Fitting a minibinder to a Bacillales PAS domain protein

A phenylalanine stands out among the leucines near the start of our target, a PAS domain-containing protein from Bacillales. The site spans this greasy stretch, a set of strands bearing more nonpolar side chains, and a polar patch. The binder has 66 residues and three helices.

Target sequence: MQLELRAFLLLTDAVMITDEDGVILDVNSVYVTKTGFSREHMVGQPARLLMDTHWRGNQTWSGVAKLMKANQEVWDAQVTITSVHLDDSLFYISIFNDEIS

Starting binder: KLSPESMAKLLLKVFKKVYKELVEQNGGPIPVKFFIKKYEDALPEMEPEDRKVTQELINLIKKYYQ

Predicted complex (target, then binder):
């Protein structure tokens, strides 16, 4: 059963949260560790993934994206993007994990 | 920028979506306490900031799913 693995990955995955315009509001520590970019650097920037893919929907999107780390290495990440509402505001939640190489 | 409480609330919304998908794939309900146990067991391995968010998420899941 893959239920247990999926739930565990959700909590241990890199997470990025944006507002409805795709501007980054926060990232978790796993994101910082994986990419090398600090939270301070990321907050306030547009999320290139959301801008480049033109993804805008209320359905979950999944795919592979090439992300550049601060050390200029390319991270081939499996990405899941979903939208949620909190207090009448729309947020986009992006979850990144390692692609099976 | 987001408080641990706000981050946890957003993650609860994500958990609900994933849980709903898993229940549909399973063909029936799945004990939520199983996920809570997994999350609690992972807390010692987390960075302090992530641990704070995760503990808040656990509290919200317990409250919502009683």
């Amino acid at each position: 059963m893959q239920l247990e693995l999926r739930a565990f990955l959700l909590l241990t995955d890199a997470v990025m949260i944006t507002d409805e315009d795709g501007v980054i509001l926060d990232v978790n520590s796993v994101y910082v560790t994986k990419t090398g970019f600090s939270r301070e650097h990321m907050v306030g920037q547009p999320a290139r993934l959301l801008m480049d893919t033109h993804w805008r929907g209320n359905q979950t999107w999944s795919g592979v994206a090439k992300l550049m780390k601060a050390n200029q290495e390319v991270w081939d990440a499996q990405v899941t993007i979903t939208s949620v509402h909190l207090d009448d505001s729309l947020f986009y939640i992006s979850i990144f994990n390692d692609e099976i190489s | 920028k987001l408080s641990p409480e706000s981050m946890a609330k957003l993650l609860l919304k994500v958990f609900k979506k994933v849980y709903k998908e898993l229940v549909e794939q399973n063909g029936g309900p799945i004990p939520v306490k199983f996920f809570i146990k997994k999350y609690e067991d992972a807390l010692p391995e987390m960075e302090p900031e992530d641990r704070k968010v995760t503990q808040e998420l656990i509290n919200l899941i317990k409250k919502y799913y009683q």

The structures and outcomes here are all computed, so a prediction, not an experiment, settles each verdict. Each candidate is made from, and compared with, the best design so far, which we call the working design.

How do K1S, M7R and V18Q look for binding? Promising: predicted binding improves. On the binder's first helix, M7 lies against target I17 and D26, whereas R7 forms a salt bridge with D26, despite the like charge of target R39 nearby. Further along, V18 touches target R6, while Q18 meets target F8 and L9 and hydrogen bonds to the backbone of A7 and L9. Binder position 1 stays marginal, and binder K17 loses a hydrogen bond to target T82. The new polar pairings plausibly help, though no edit can be credited alone. All three are carried forward.

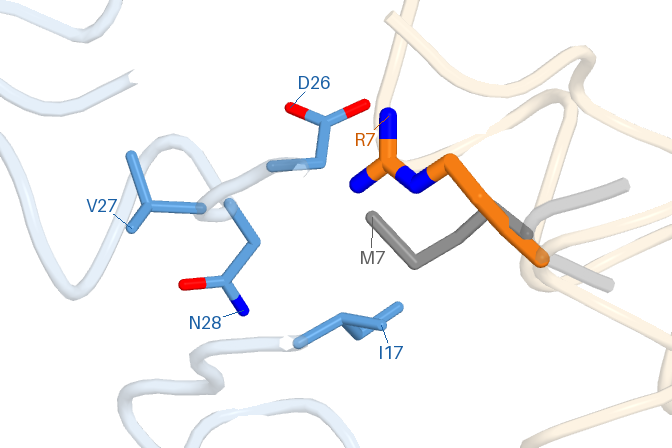
M7R near target I17, D26, V27 and N28, with the old side chain in gray, the new one in orange and target residues in blue. In every panel, a dashed line is a polar contact in that particular model; the text counts only contacts that most of the models share.

Do K17H, Q18F and D50H weaken or strengthen the binder's grip? They weaken the predicted grip greatly. D50, on the third helix, hydrogen bonds to the side chain and backbone of target S29, while H50 just rests against target T12. F18 leaves target A7, F8 and L9 for T60, T80 and T82, and H17 trades bonds to target Q59 and S83 for one to T60. Losing so much hydrogen bonding is a likely cause, and the working design stays.

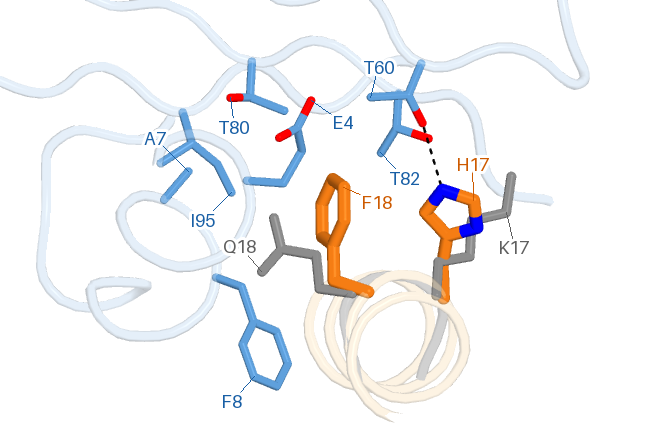
Q18F and K17H, with target residues including A7, F8, T60, T80 and T82.

Would S6F be preferred over the working design? Yes, it is predicted to bind better. The small serine, early in the first helix, only grazes target L86, whereas phenylalanine lies against both L86 and F91. A nonpolar side chain probably suits these greasy neighbours better than a hydroxyl does. F6 joins the working design.

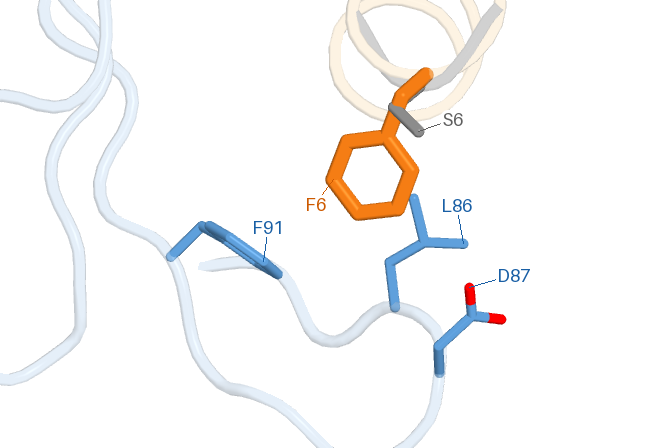
S6F beside target L86, D87 and F91.

Should F6V, I30V and F34T together be considered a gain for binding? No, the predicted effect is neutral. V6 loses target F91 and hardly reaches L86, T34 on the second helix gives up target L5, and binder loop position 30 has no lasting contact either way. The contacts do not explain why these losses cost nothing, but they warn against thinking the ring at position 6 indispensable. The edits are set aside.

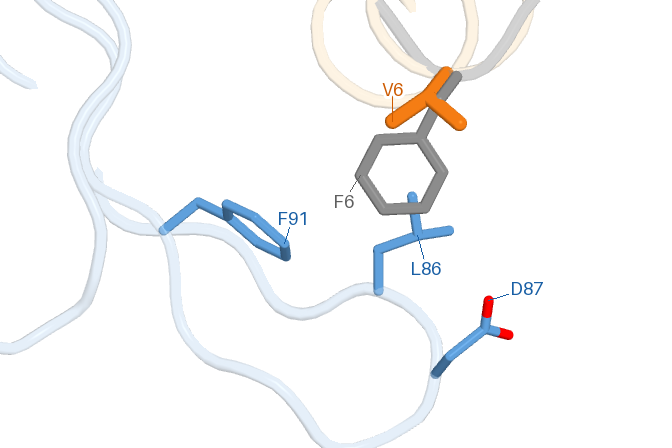
F6V beside target L86, D87 and F91.

How do L22M, F34L and K38S look? Unremarkable, with modelled binding about the same. Late in the first helix, M22 keeps the leucine's contact with target F8 and adds L5. On the second helix, L34 lets go of target L5, and S38 loses the lysine's faint touch on it. One helix may be making up for the other. The working design is unchanged.

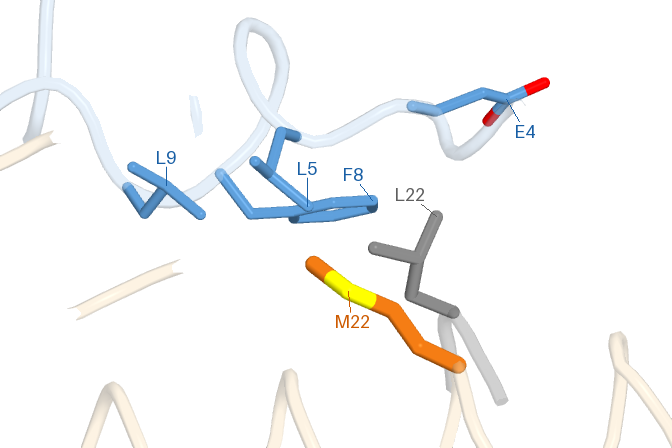
L22M with target E4, L5, F8 and L9.

Does E21A loosen or tighten the grip? Neither, the computed grip is essentially unchanged. E21, on the first helix, only brushes target T60, and alanine has no steady partner. The glutamate seems to contribute little here, and the candidate is not adopted.

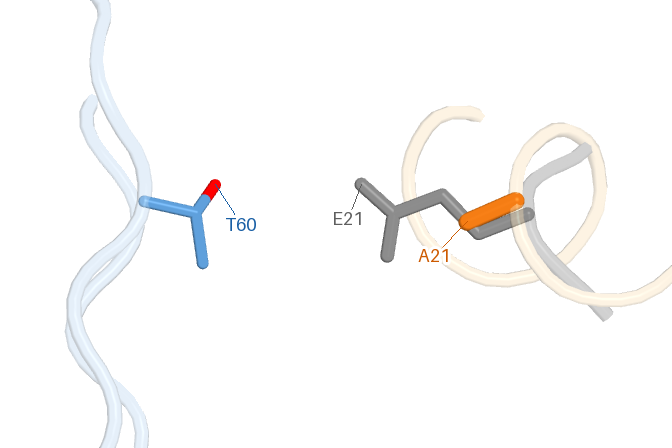
E21A near target T60.

Would K13F engage the target better than the working design? No, the prediction favors the working design. Midway along the first helix, K13 lies across target V84, H85 and L86 and hydrogen bonds to the H85 backbone. Phenylalanine keeps only V84, although binder L10 also gains target V84 and binder L22 gains target L5. One reading is that this spot suits a polar side chain more than a bulky, greasy one. The edit is dropped.

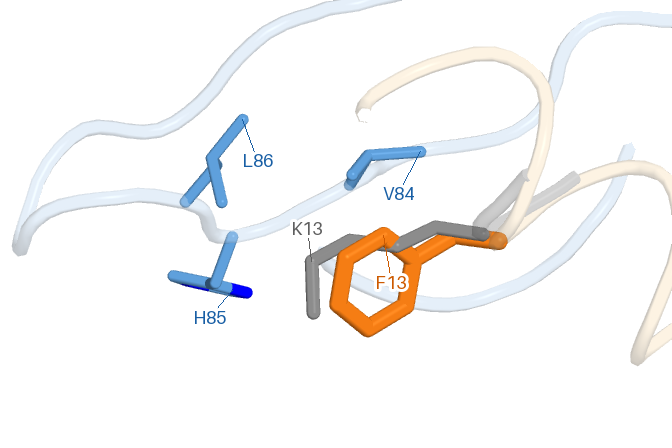
K13F alongside target V84, H85 and L86.

Should L22Y count as a gain of binding? No, it is predicted to be neutral. Tyrosine leans on target F8 just as leucine does, and binder K17 picks up a hydrogen bond to target Q59. Position 22 appears to accept various large side chains that can cover the target's ring. Leucine stays.

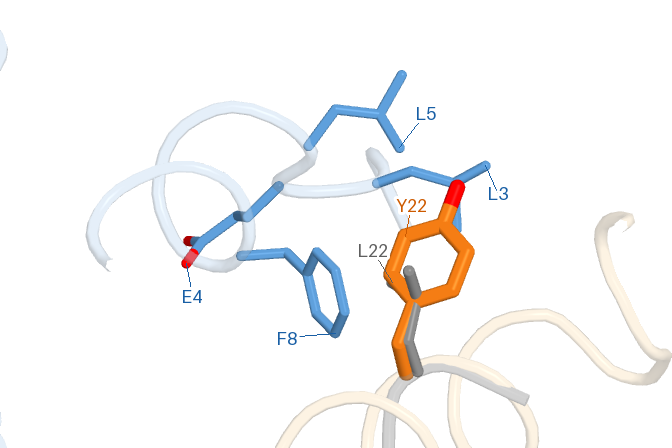
L22Y with target L3, E4, L5 and F8.

What is the outlook for K13E, E21A and E49D? Promising: computed binding improves. E13 keeps target V84 but loses H85 and L86, and binder K9 also slips off L86. On the third helix, D49 preserves the salt bridge to target R39 with a shorter side chain, while its neighbour D50 gains contact with target N28 and a hydrogen bond to the V30 backbone. That closer fit may be the benefit. E21A is neutral alone, which points to the other edits without separating them. Since E13 sheds the same contacts as F13, those losses alone are unlikely to explain the phenylalanine's result. All three edits enter the working design.

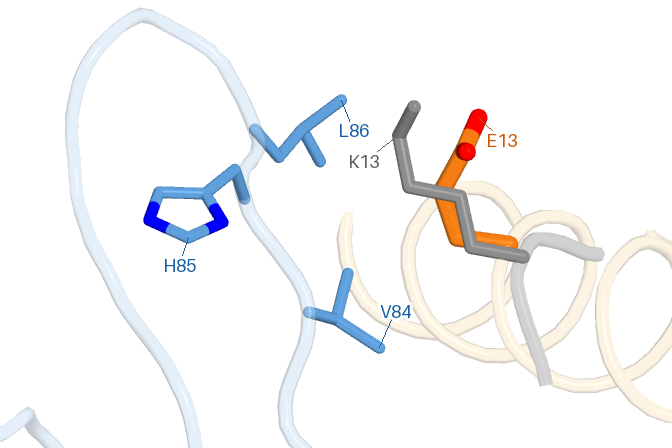
K13E alongside target V84, H85 and L86.

Do R7Y, K9L and D50Q weaken or strengthen the hold on the target? They weaken it in the prediction. Y7 touches target V15 and I17 but cannot form the arginine's salt bridge with D26. Q50 bonds to the backbone of target L11, abandoning the aspartate's hydrogen bonds to S29 and V30. Binder position 9 remains peripheral. Removing either well-paired charge could account for the decline, and none of the edits is kept.

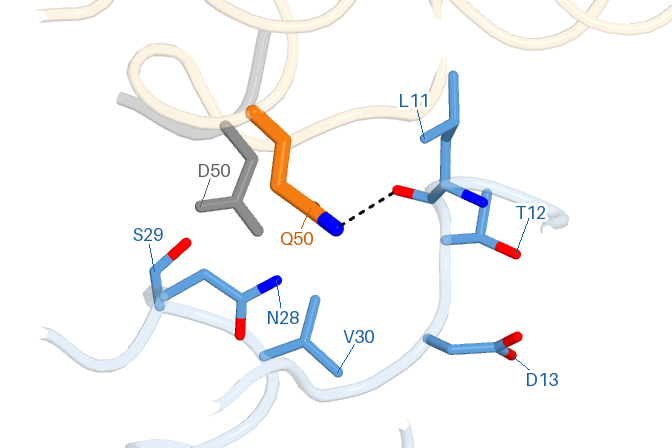
D50Q among target L11, T12, N28, S29 and V30.

Would a candidate with S1D, L10I and Y39A be preferred? No, the working design is predicted to bind far better. On the second helix, Y39 lies against target L9 and L11 and hydrogen bonds to the L9 backbone, while alanine retains only L11. Isoleucine at binder position 10 keeps target I17, F91 and I93 but misses L86. D1 makes no steady contact, and its neighbour L2 loses its hold on target D26, perhaps because the two acids repel. With several regions disturbed, the blame cannot be placed, and the candidate is dropped.

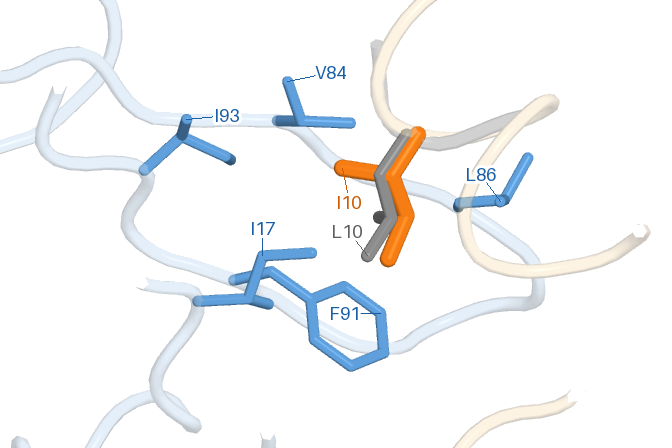
L10I facing target I17, V84, L86, F91 and I93.

Is K17L a gain-of-binding edit? No, modelled binding is about level. The lysine, on the first helix, hydrogen bonds to the backbone of target S83, while leucine settles against target Q59. Either the bond is worth little or the new contact offsets it. K17 remains.

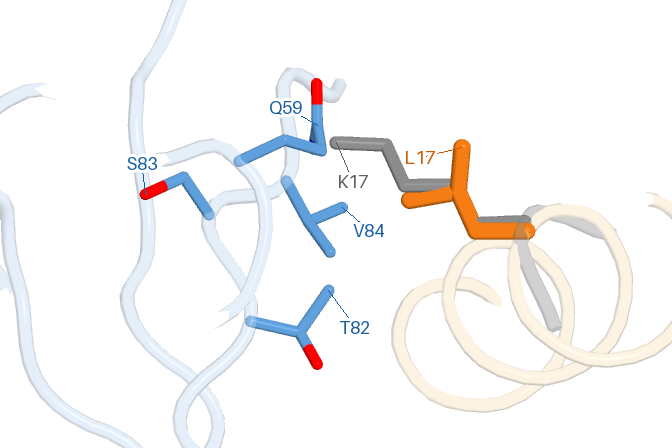
K17L near target Q59, T82, S83 and V84.

How do E13V, Q18L and Q25Y look for binding? Poor; predicted binding deteriorates. Among these first-helix edits, V13 still touches target V84, L18 shifts from target F8 to A7, and Y25 reaches target M1 where glutamine only skims L3. Elsewhere, binder Y39 loses its bond to the target L9 backbone, and binder M46 and T54 part from target L11. The greasier helix seems to change how the target's leucine-rich stretch is seated. The working design stands.

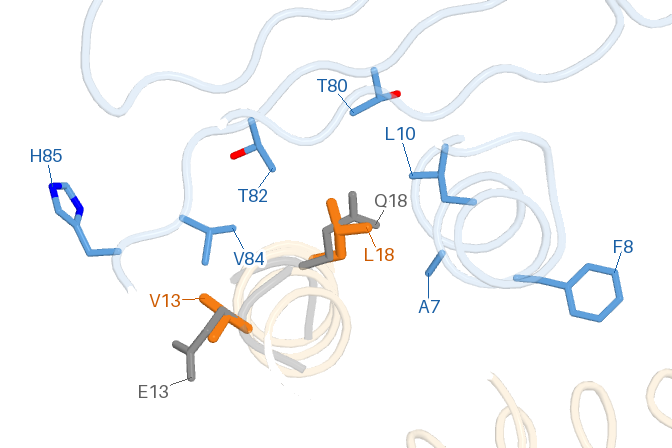
Q18L and E13V, with target residues including A7, F8, V84 and H85.

Do F6N, Q18V and Y39L loosen or tighten the grip? They loosen it greatly, by the prediction. N6 loses the phenylalanine's close fit with target L86 and F91, V18 touches target A7 instead of F8, and L39 keeps target L11 but loses L9 and its backbone hydrogen bond. Binder F35 also leaves target L5, and binder D50 loses its bond to target V30. These losses probably add up, and the edits are discarded.

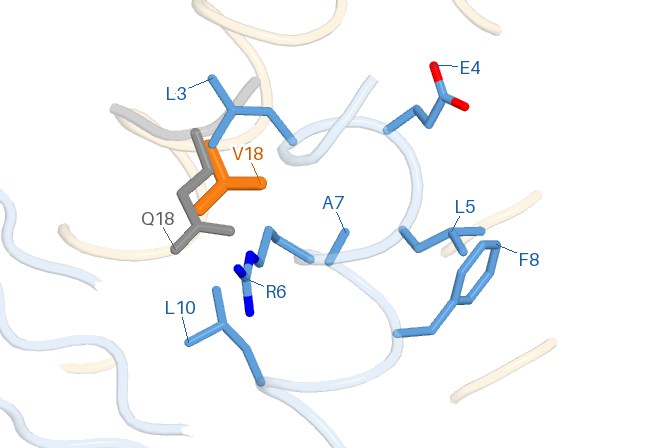
Q18V with target residues including L5, R6, A7 and F8.

Would L2A be preferred for engaging the target? No, the working design is expected to bind better. From the binder's opening loop, L2 covers target I17, L25 and D26 and makes a backbone hydrogen bond to D26. Alanine merely touches D26, without the bond, and binder D50 loses contact with target N28. The leucine's bulk likely pins this loop against the target's strands, so L2 is retained.

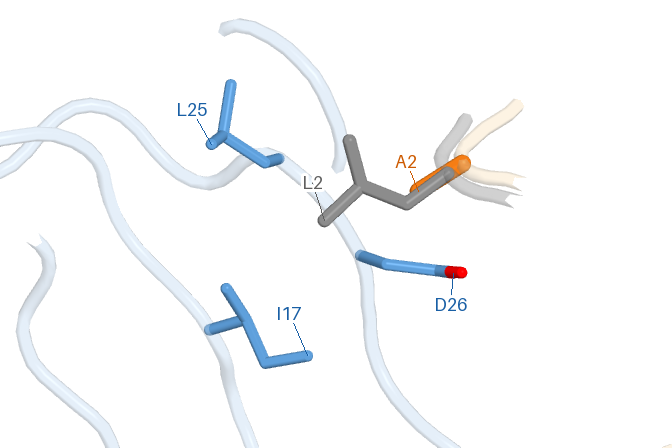
L2A beside target I17, L25 and D26.

Should Y39V be considered a gain of binding? No, it loses predicted binding. Valine still meets target L11, but it no longer reaches L9 and has no hydroxyl to offer that residue's backbone. This edit comes alone, so it isolates the tyrosine's value, which appears to lie in combining reach with a hydrogen-bonding tip. Alanine and leucine at this position miss the same contacts. Y39 stays.

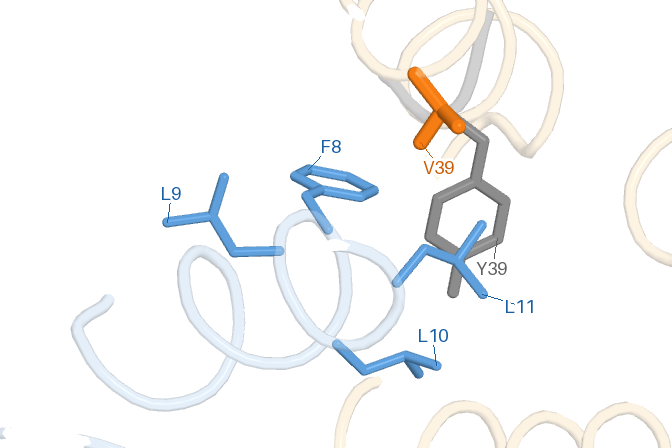
Y39V beside target F8, L9, L10 and L11.

How does the combination of Y39N, D50I and L57Y look? Very poor; computed binding falls sharply. N39 is polar but short, and scarcely reaches target L9 or L11. I50 rests against target L11 and V30, with a side chain unable to hydrogen bond to S29 or V30. On the third helix, Y57 keeps the leucine's contact with target L11. Positions 39 and 50 are therefore the likelier sources of the loss, and nothing is carried forward.

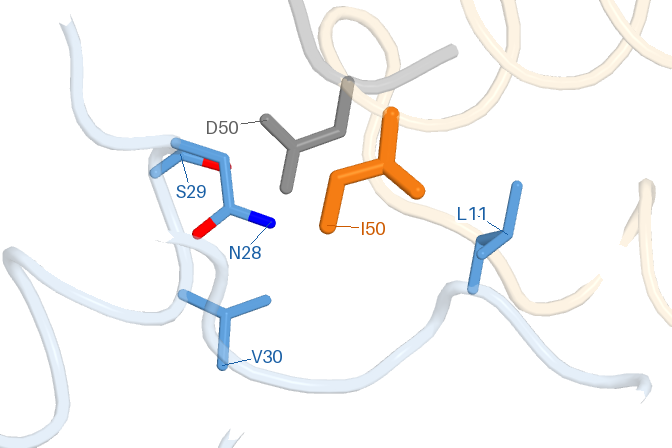
D50I among target L11, N28, S29 and V30.

Do L11S, D50Y and L57Y weaken or strengthen the grip? They weaken the modelled grip by a large margin. Y50 still touches target N28 and bonds to the backbone of target L10 and L11, but gives up S29 and V30. Y57 this time has no steady contact. Binder L11, on the first helix, hardly meets the target, so serine there may instead disturb the binder's own core. Whatever each edit's share, the new hydrogen bonds do not make up the loss, and the candidate is set aside.

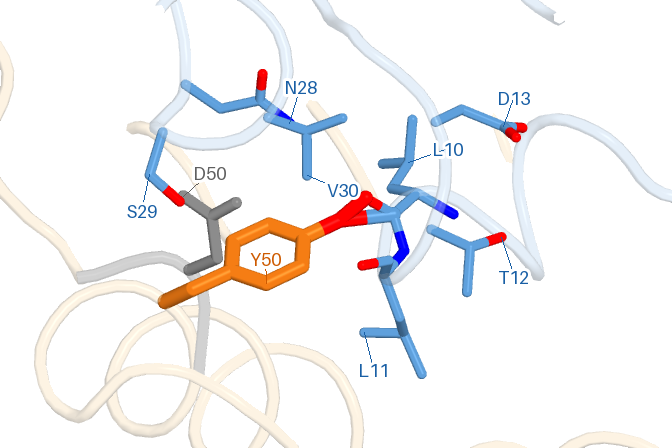
D50Y with target residues including L10, L11, N28, S29 and V30.

The best design overall carries K1S, S6F, M7R, K13E, V18Q, E21A and E49D. It is predicted to bind far better than the start, and its interface is modelled with confidence.

Its sequence: SLSPEFRAKLLLEVFKKQYKALVEQNGGPIPVKFFIKKYEDALPEMEPDDRKVTQELINLIKKYYQ

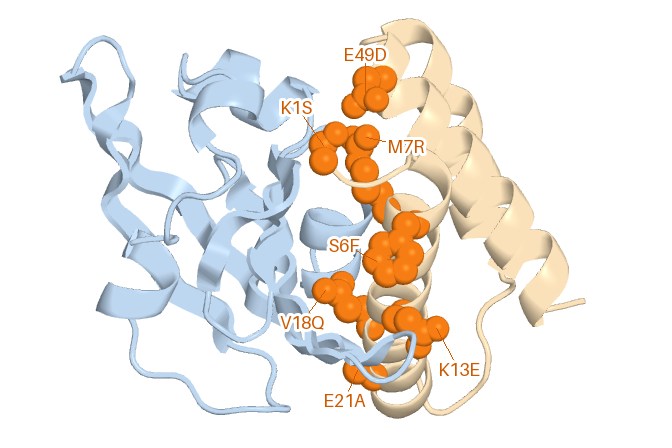
The whole final complex, with the target in pale blue, the binder in pale orange and side chains that differ from the start as orange spheres.

What, then, does this target want? Over its strands, the predictions favor nonpolar cover: binder L2 on target I17 and L25, binder F6 on target L86 and F91, and binder L10 on target I17, L86, F91 and I93. Along the target's leucine-rich stretch, they favor binder Y39 bonded to the L9 backbone, with Q18 beside target F8 and a large side chain at position 22. Single edits support L2, F6 and Y39 most directly, although valine at 6 is tolerated in one combination.

At the polar patch, the favored designs pair binder R7 with target D26, binder D49 with target R39, and binder D50 with target S29 and V30. This evidence comes from grouped edits, but every candidate that replaces D50 has weaker predicted binding. Binder positions 17 and 21 look more forgiving. The predictions argue against shortening the side chain at 2 or 39, putting greasy residues at 13 or 18, and exchanging the compact, hydrogen-bonding aspartate at 50 for something bulkier.